Interviewer: The target is a stretch of bacterial alanine dehydrogenase 2, with this sequence: MIIGVPKEIKNNENRVAMTPASVLSYINAGHAVLVEKNAGLGSNFHDDDYIQAGAKIVATAQEAWDAEMVVKVKEPIASEYQYFREGLLLSHIYI

The starting design is a minibinder of 69 residues: GEVVIGVKEEDGVRVQAIELTDDYVTFRVRFPSGITITFIVPPDPESPEEDMERNMDEVHEIAKAAEAQ

Backbone model:
């Protein structure tokens, strides 16, 4: 499955839905992972960390949202509604 | 065979809770435009039923807001 990790854009959200360790686990399970540039930077995870784990860094949110499944920390907000489409799988961590 | 655990249908948006596990709740959401998106949300382990209702309401509001845009 192709999994996308966009950068969180909600105010004061510094967390990222997947760490490089999580990415490695998904890659080992046979998934492809696309991570938006700087998505992990607020948690001090650098793009090179994701590349080393096996992810592809993409330049835009659109590219991350084009994945089959998108994983996020927070619920999508208005500026992200443009990416909604038929068949999208959307996972978000909301506690 | 699909088990529907809960349904909210209002304002042309239909949200169905179709799976509940220890790790997540799965909502199938049909938008007024006719598209279907699947939301996968972790439940609160201390209050799974109340969390499911709150998450269902939240997912419904997201779909309603997205359609209005």
């Amino acid at each position: 499955m192709i999994i996308g990790v966009p950068k969180e854009i909600k105010n004061n959200e510094n967390r990222v839905a997947m760490t490089p360790a999580s990415v490695l686990s998904y890659i080992n399970a046979g998934h492809a992972v696309l991570v938006e540039k700087n998505a992990g930077l607020g948690s001090n995870f650098h793009d090179d960390d994701y590349i080393q784990a096996g992810a592809k860094i993409v330049a835009t949110a659109q590219e991350a949202w084009d994945a089959e499944m998108v994983v996020k920390v927070k619920e999508p907000i208005a500026s992200e509604y443009q990416y909604f489409r038929e068949g999208l799988l959307l996972s978000h961590i909301y506690i | 065979g699909e088990v529907v655990i809960g349904v909210k249908e209002e304002d042309g948006v239909r949200v169905q809770a179709i799976e509940l596990t220890d790790d997540y709740v799965t909502f199938r959401v049909r938008f007024p435009s006719g598209i279907t998106i699947t939301f996968i949300v972790p439940p609160d382990p201390e209050s799974p039923e109340e969390d499911m209702e709150r998450n269902m309401d939240e997912v419904h509001e997201i779909a309603k807001a997205a359609e209005a845009q």

How does it sit on the target?

Designer: Its fourth strand runs alongside the target chain, with binder T36, T38 and I40 making backbone hydrogen bonds to the segment from E86 to H92. Binder F31, I37 and F39 cover a hydrophobic patch formed by target F84, L88 and L90. From the binder's helix, I62, A65 and A66 gather around target Y81. All structures and outcomes here come from computational prediction, so real binding may differ.

Interviewer: Each step is compared with the parent, the best design so far. What does the mutation A66→L do?

Designer: It is predicted to impair binding, so alanine stays. Both side chains rest against target Y81 and F84, but with leucine, binder I62 loses touch with target F84, and binder I35 with target E86. The extra bulk may prop the helix away from a surface that alanine fits closely.

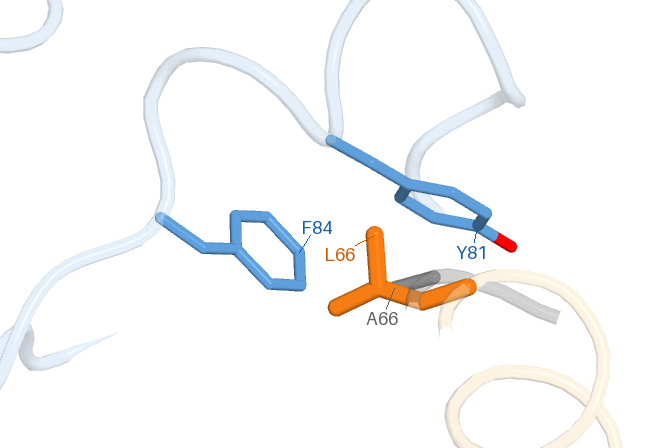
A66→L beside target Y81 and F84, with the old side chain gray, the new one orange and the target's residues blue. Throughout, dashed lines are the polar contacts of just the one model drawn; the description keeps to bonds found in a majority of the models.

Interviewer: What about R54→Q, earlier in the helix?

Designer: This is predicted to be neutral, and the parent is unchanged. Neither arginine nor glutamine holds a consistent contact with the target. Binder F31 slips off target F84, but in this design neither that nor the loss of the positive charge carries an evident cost.

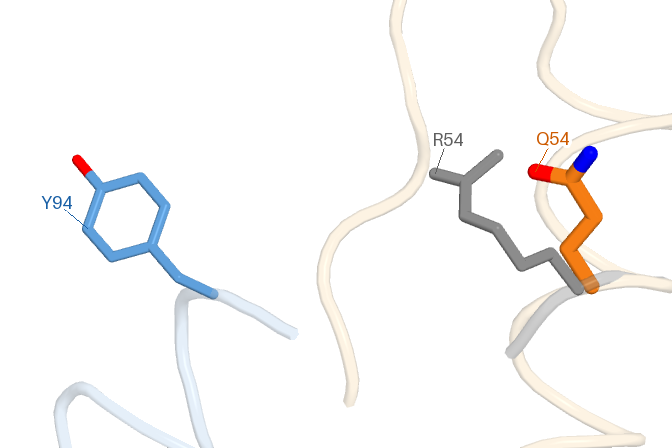
R54→Q, shown with target Y94.

Interviewer: How does the pair I37→M/P43→V fare?

Designer: It is predicted to improve binding and becomes the parent. Methionine lies against target F84 and L88, as isoleucine does, while loop position 43 has no stable contact in either form. Binder T36 gains a hydrogen bond to target E86, and binder Q69 reaches target A78. Flexible methionine may fit the patch better, or removing proline may relax the loop, but the two effects cannot be separated.

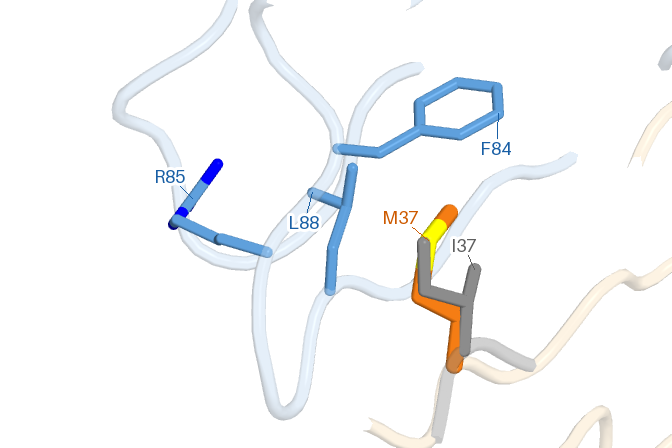
I37→M among target F84, R85 and L88.

Interviewer: With those in place, what comes of E58→F?

Designer: Predicted binding is about the same, so glutamate is kept. In the parent, this helix residue touches target I95. Phenylalanine touches both I95 and E75, while binder Q69 lets go of target A78. Removing an acid near a target glutamate looks attractive, yet this replacement brings no net gain.

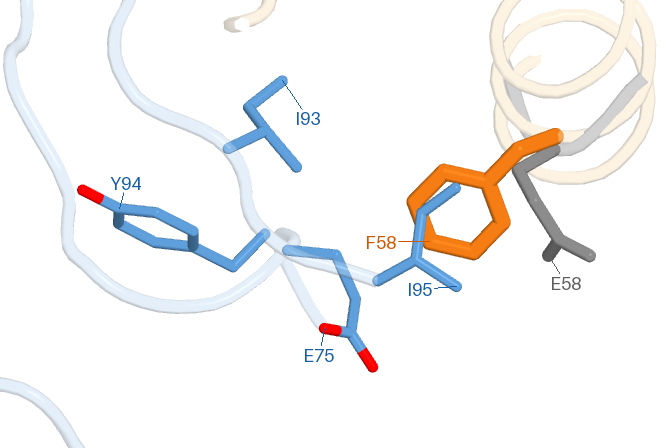
E58→F with target E75, I93, Y94 and I95.

Interviewer: And I40→W, on the pairing strand?

Designer: That mutation is predicted to be deleterious and is dropped. Tryptophan preserves isoleucine's backbone hydrogen bonds to target L90 and H92, and its contact with S91. Binder Q69 leaves target A78, but that also happens in the neutral step just before. Perhaps the large ring is awkward to accommodate, given that it finds no new partner.

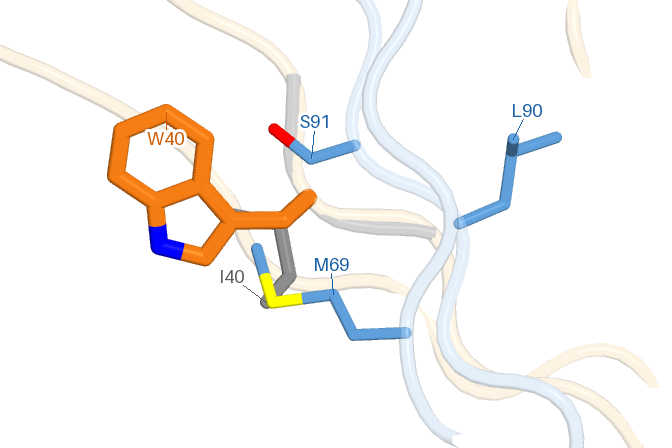
I40→W near target M69, L90 and S91.

Interviewer: What does I40→Y do at the same position?

Designer: Tyrosine is predicted to be neutral, and isoleucine remains. The backbone bonds and the contact with target S91 persist, and the ring also reaches target M69 and L89. So an aromatic residue can fit here. Its added contacts may just offset the cost of its bulk, a compensation that tryptophan lacks.

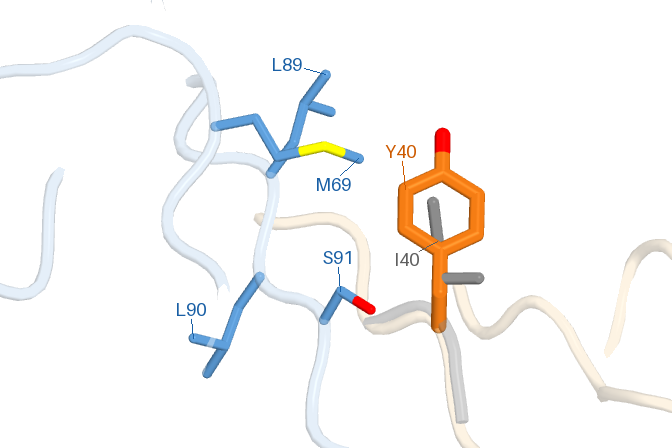
I40→Y with target M69, L89, L90 and S91.

Interviewer: The next step is G34→N. What happens?

Designer: Binding is predicted to hold level, and the mutation is not carried forward. This position, at the start of the pairing strand, only grazes target E86 with either residue. Adding a small polar side chain seems to matter little so far toward the rim.

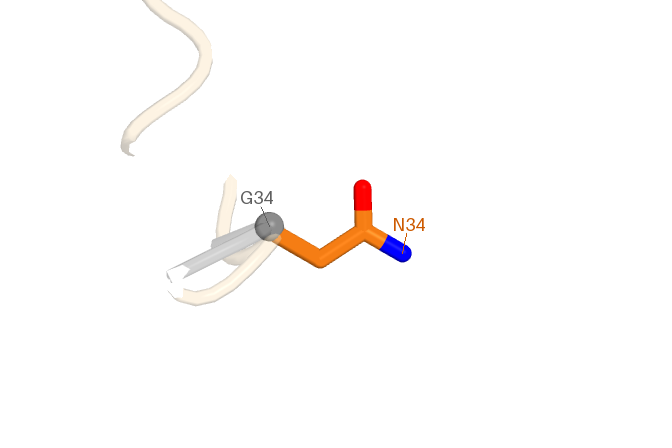
G34→N, with no target residue near enough to be drawn.

Interviewer: And P42→W, at the other end of that strand?

Designer: It is predicted to be neutral too, so proline stays. Proline sits against target H92 and I93. Tryptophan keeps the I93 contact and makes a backbone hydrogen bond with H92, plausibly using the amide hydrogen that proline lacks, while binder Q69 loses target A78. The new bond may merely make up for proline's rigidity and packing.

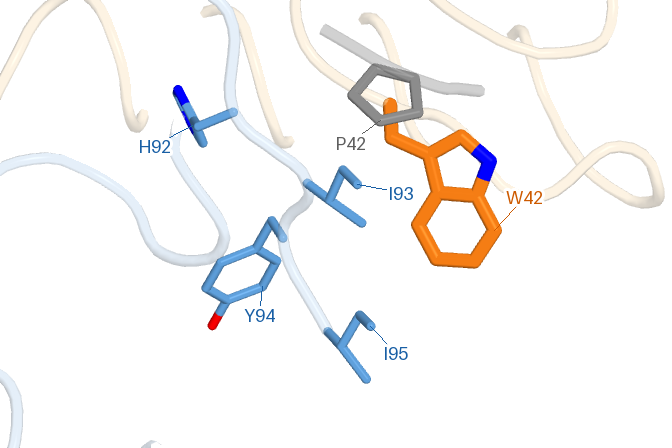
P42→W alongside target H92, I93, Y94 and I95.

Interviewer: Back on the helix, what is the effect of N55→A?

Designer: It is predicted to improve binding greatly, giving a new parent. The contacts do not explain this: asparagine only brushes target I95, alanine has no lasting contact, and binder Q69 comes away from target A78. Alanine favors helices much more than asparagine does, so the benefit may come from a steadier binder fold.

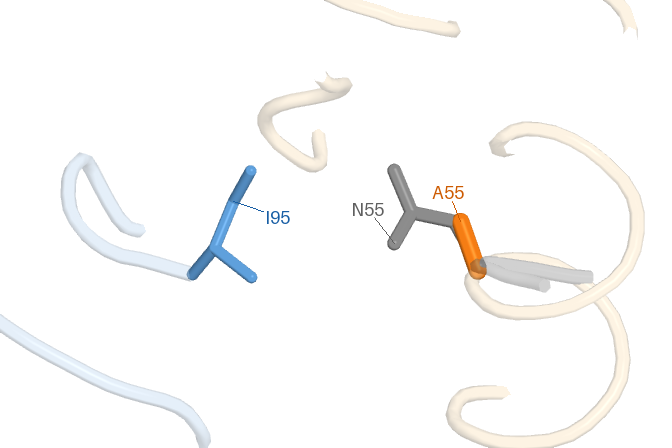
N55→A, shown with target I95.

Interviewer: How does R54→Q behave on this parent?

Designer: Here it is predicted to be strongly deleterious, and arginine is retained. Arginine now lightly touches target I95 and glutamine does not, which seems too little to account for the effect. The same mutation is neutral in the starting design, so its cost apparently depends on the mutations adopted since, possibly the neighboring A55.

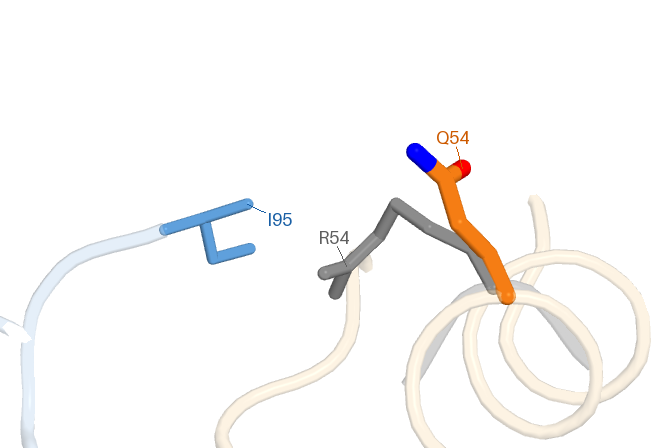
R54→Q, shown with target I95.

Interviewer: What about T38→F, in the middle of the strand?

Designer: Phenylalanine is predicted to impair binding severely and is rejected. Like threonine, it bonds through its backbone to target L88 and L90 and leans on L89. The visible loss is a hydrogen bond from binder T36 to target E86. A rigid ring beside L89 may strain the way the paired segments lie together.

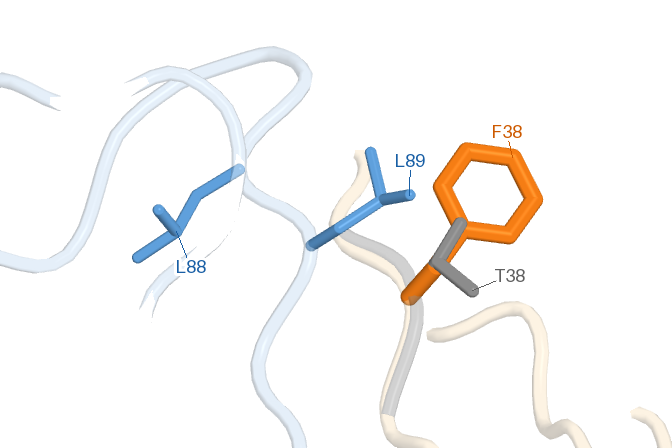
T38→F next to target L88 and L89.

Interviewer: And A66→L on the current parent?

Designer: It is predicted to be highly deleterious, so alanine stays again. Leucine meets the same target residues, Y81 and F84, and this time nothing is lost elsewhere, so the contacts alone give no reason. Setbacks on two different parents suggest that there is little room between the helix and those rings.

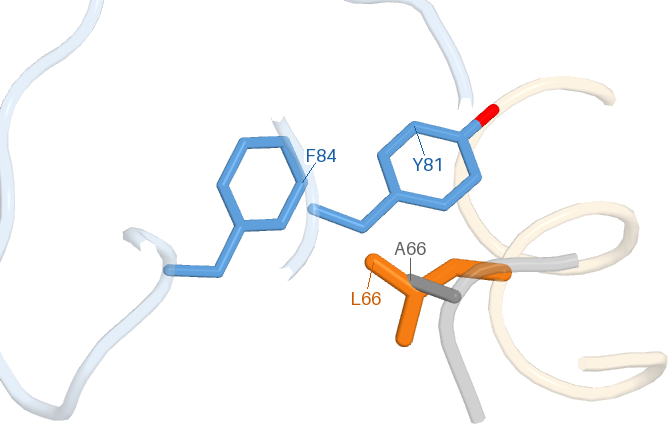
A66→L against target Y81 and F84.

Interviewer: What does V41→N do?

Designer: This mutation is predicted to be beneficial, and it joins the parent. Asparagine lies against target H92, as valine does, and its strand neighbor, binder I40, gains a backbone hydrogen bond to target S91. A polar amide may suit the histidine better and let the strand settle into a closer fit.

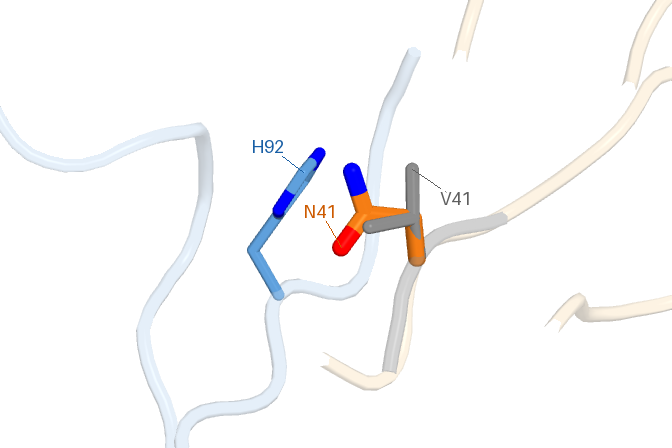
V41→N beside target H92.

Interviewer: How does M37→F/Q69→W compare with that design?

Designer: The pair is predicted to impair binding sharply and is discarded. At the binder's tip, glutamine only skims target A78 and Y81, whereas tryptophan rests on both and on Q82. On the strand, phenylalanine keeps target F84 and L88 but loses methionine's contact with L90. Binder F31 and I35 also part from target F84 and R85, respectively, and the bond from binder I40 to target S91 disappears. A stiff ring may disrupt the central patch, though either mutation could be responsible.

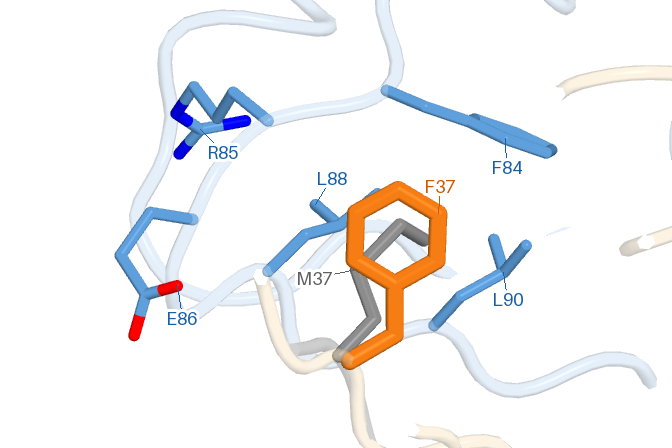
M37→F among target F84, R85, E86, L88 and L90.

Interviewer: What follows from D44→F/I62→K?

Designer: It is predicted to be severely deleterious, and the parent stands. In the parent, loop residue D44 hardly reaches target I95, while helix residue I62 nestles among target E75, P76, Y81 and F84. The variant cannot be placed reliably on the target, so its contacts are unknown. Burying lysine's charge in a largely hydrophobic site is a plausible cause, but the loop mutation may contribute.

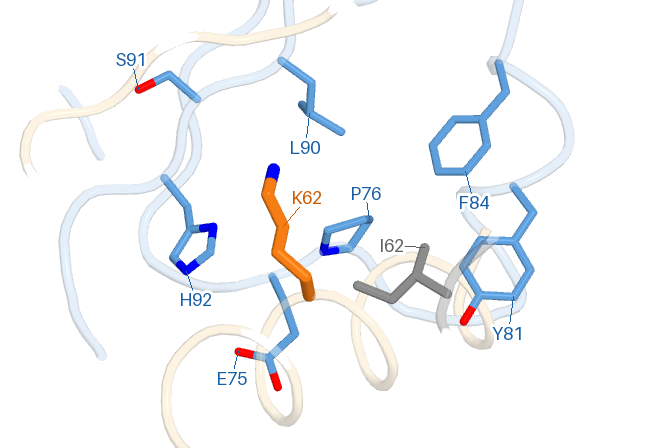
I62→K, with the variant laid onto the parent's pose, near target E75, P76, Y81 and F84.

Interviewer: And I62→E/A66→I, both on the helix?

Designer: Together they are predicted to impair binding greatly, and neither is kept. Glutamate loses isoleucine's contacts with target P76, Y81 and F84 and is left against E75, a like charge. Position 66 still meets target Y81 and F84, but binder A65 loses Y81, and binder E58 moves away from target E75. Repulsion, lost packing and crowding could each be displacing the helix.

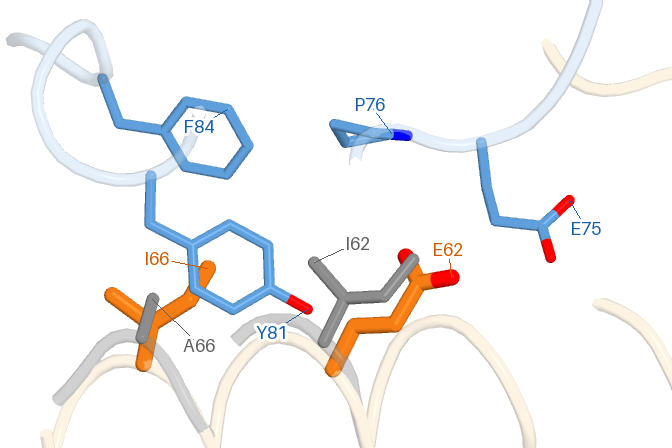
I62→E/A66→I with target E75, P76, Y81 and F84.

Interviewer: What is the outcome of P42→S/A65→V?

Designer: This step is predicted to be strongly deleterious, so it is set aside. Proline in this parent spans target H92 through I95. Serine hydrogen bonds to the backbones of H92 and I93 but packs against I93 alone. Binder N41 trades its packing against H92 for a hydrogen bond, and binder I40 loses its bond to target S91. Valine, like alanine, touches target Y81. The cost could lie in lost proline packing or in valine's branched shape, which suits helices poorly.

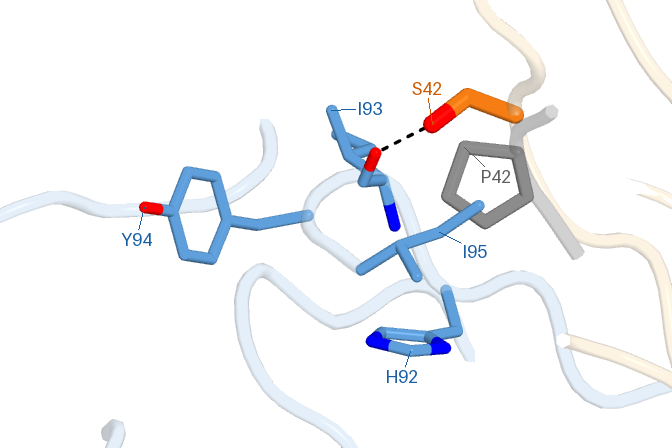
P42→S alongside target H92, I93, Y94 and I95.

Interviewer: What about I35→M?

Designer: No real change in binding is predicted, and isoleucine stays. Both residues lie along target R85 and E86 near the start of the strand, and methionine extends to F84 as well. Several binder side chains already cover that ring, so another may add little.

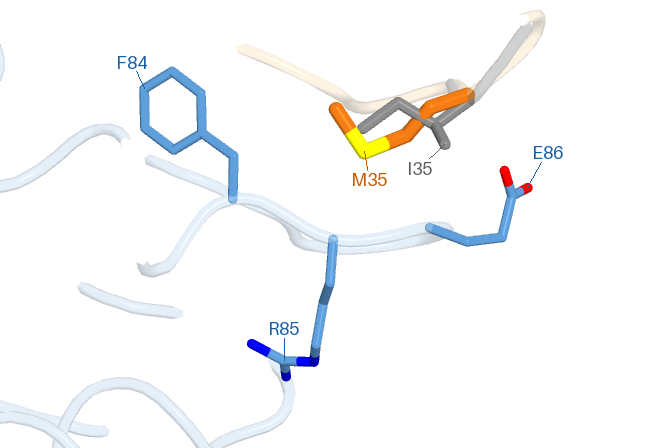
I35→M near target F84, R85 and E86.

Interviewer: And T38→K?

Designer: Lysine is predicted to be neutral, leaving the parent as it is. The backbone bonds to target L88 and L90 survive. Threonine's contact with target L89 goes, but binder I40 picks up L89 while losing its bond to S91. Compared with phenylalanine here, flexible lysine can probably turn aside more easily.

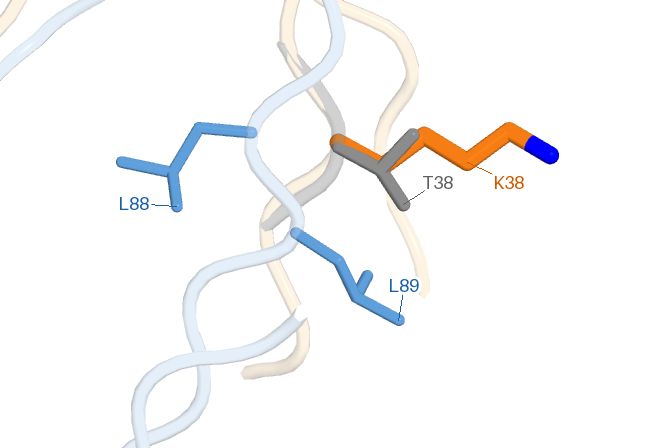
T38→K next to target L88 and L89.

Interviewer: Which design comes out best overall?

Designer: The one carrying I37→M/V41→N/P43→V/N55→A, which is predicted to bind far better than the start: GEVVIGVKEEDGVRVQAIELTDDYVTFRVRFPSGITMTFINPVDPESPEEDMERAMDEVHEIAKAAEAQ

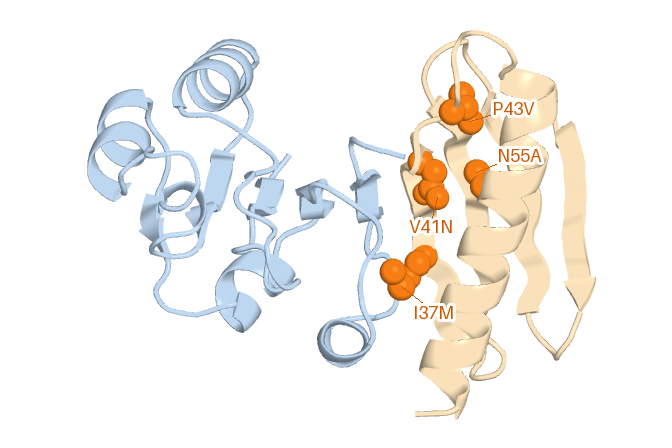
The whole final complex, with the target pale blue, the binder pale orange and the side chains that differ from the start as orange spheres.

Interviewer: So what does this target want from a binder?

Designer: The predictions favor a strand whose backbone, at positions 36, 38 and 40, pairs with target G87 through H92. Beside it, they favor hydrophobic cover for target F84, L88 and L90, supplied by binder F31, M37 and F39, although M37 shares its credit with V43. Along the strand, threonine or lysine suits 38, isoleucine or tyrosine suits 40, asparagine is preferred to valine at 41, and proline or tryptophan serves at 42.

On the helix, they favor hydrophobic I62 and small residues at 65 and 66 facing target Y81 and F84. Alanine at 55, and arginine at 54 alongside it, matter despite little direct contact.

They argue against leucine at 66, phenylalanine at 38 and tryptophan at 40. Charge at 62, phenylalanine at 37, serine at 42 and valine at 65 also look risky, though each appears only in a paired mutation. Extra contacts alone are a poor guide here, since larger side chains often touch more of the target with no predicted gain.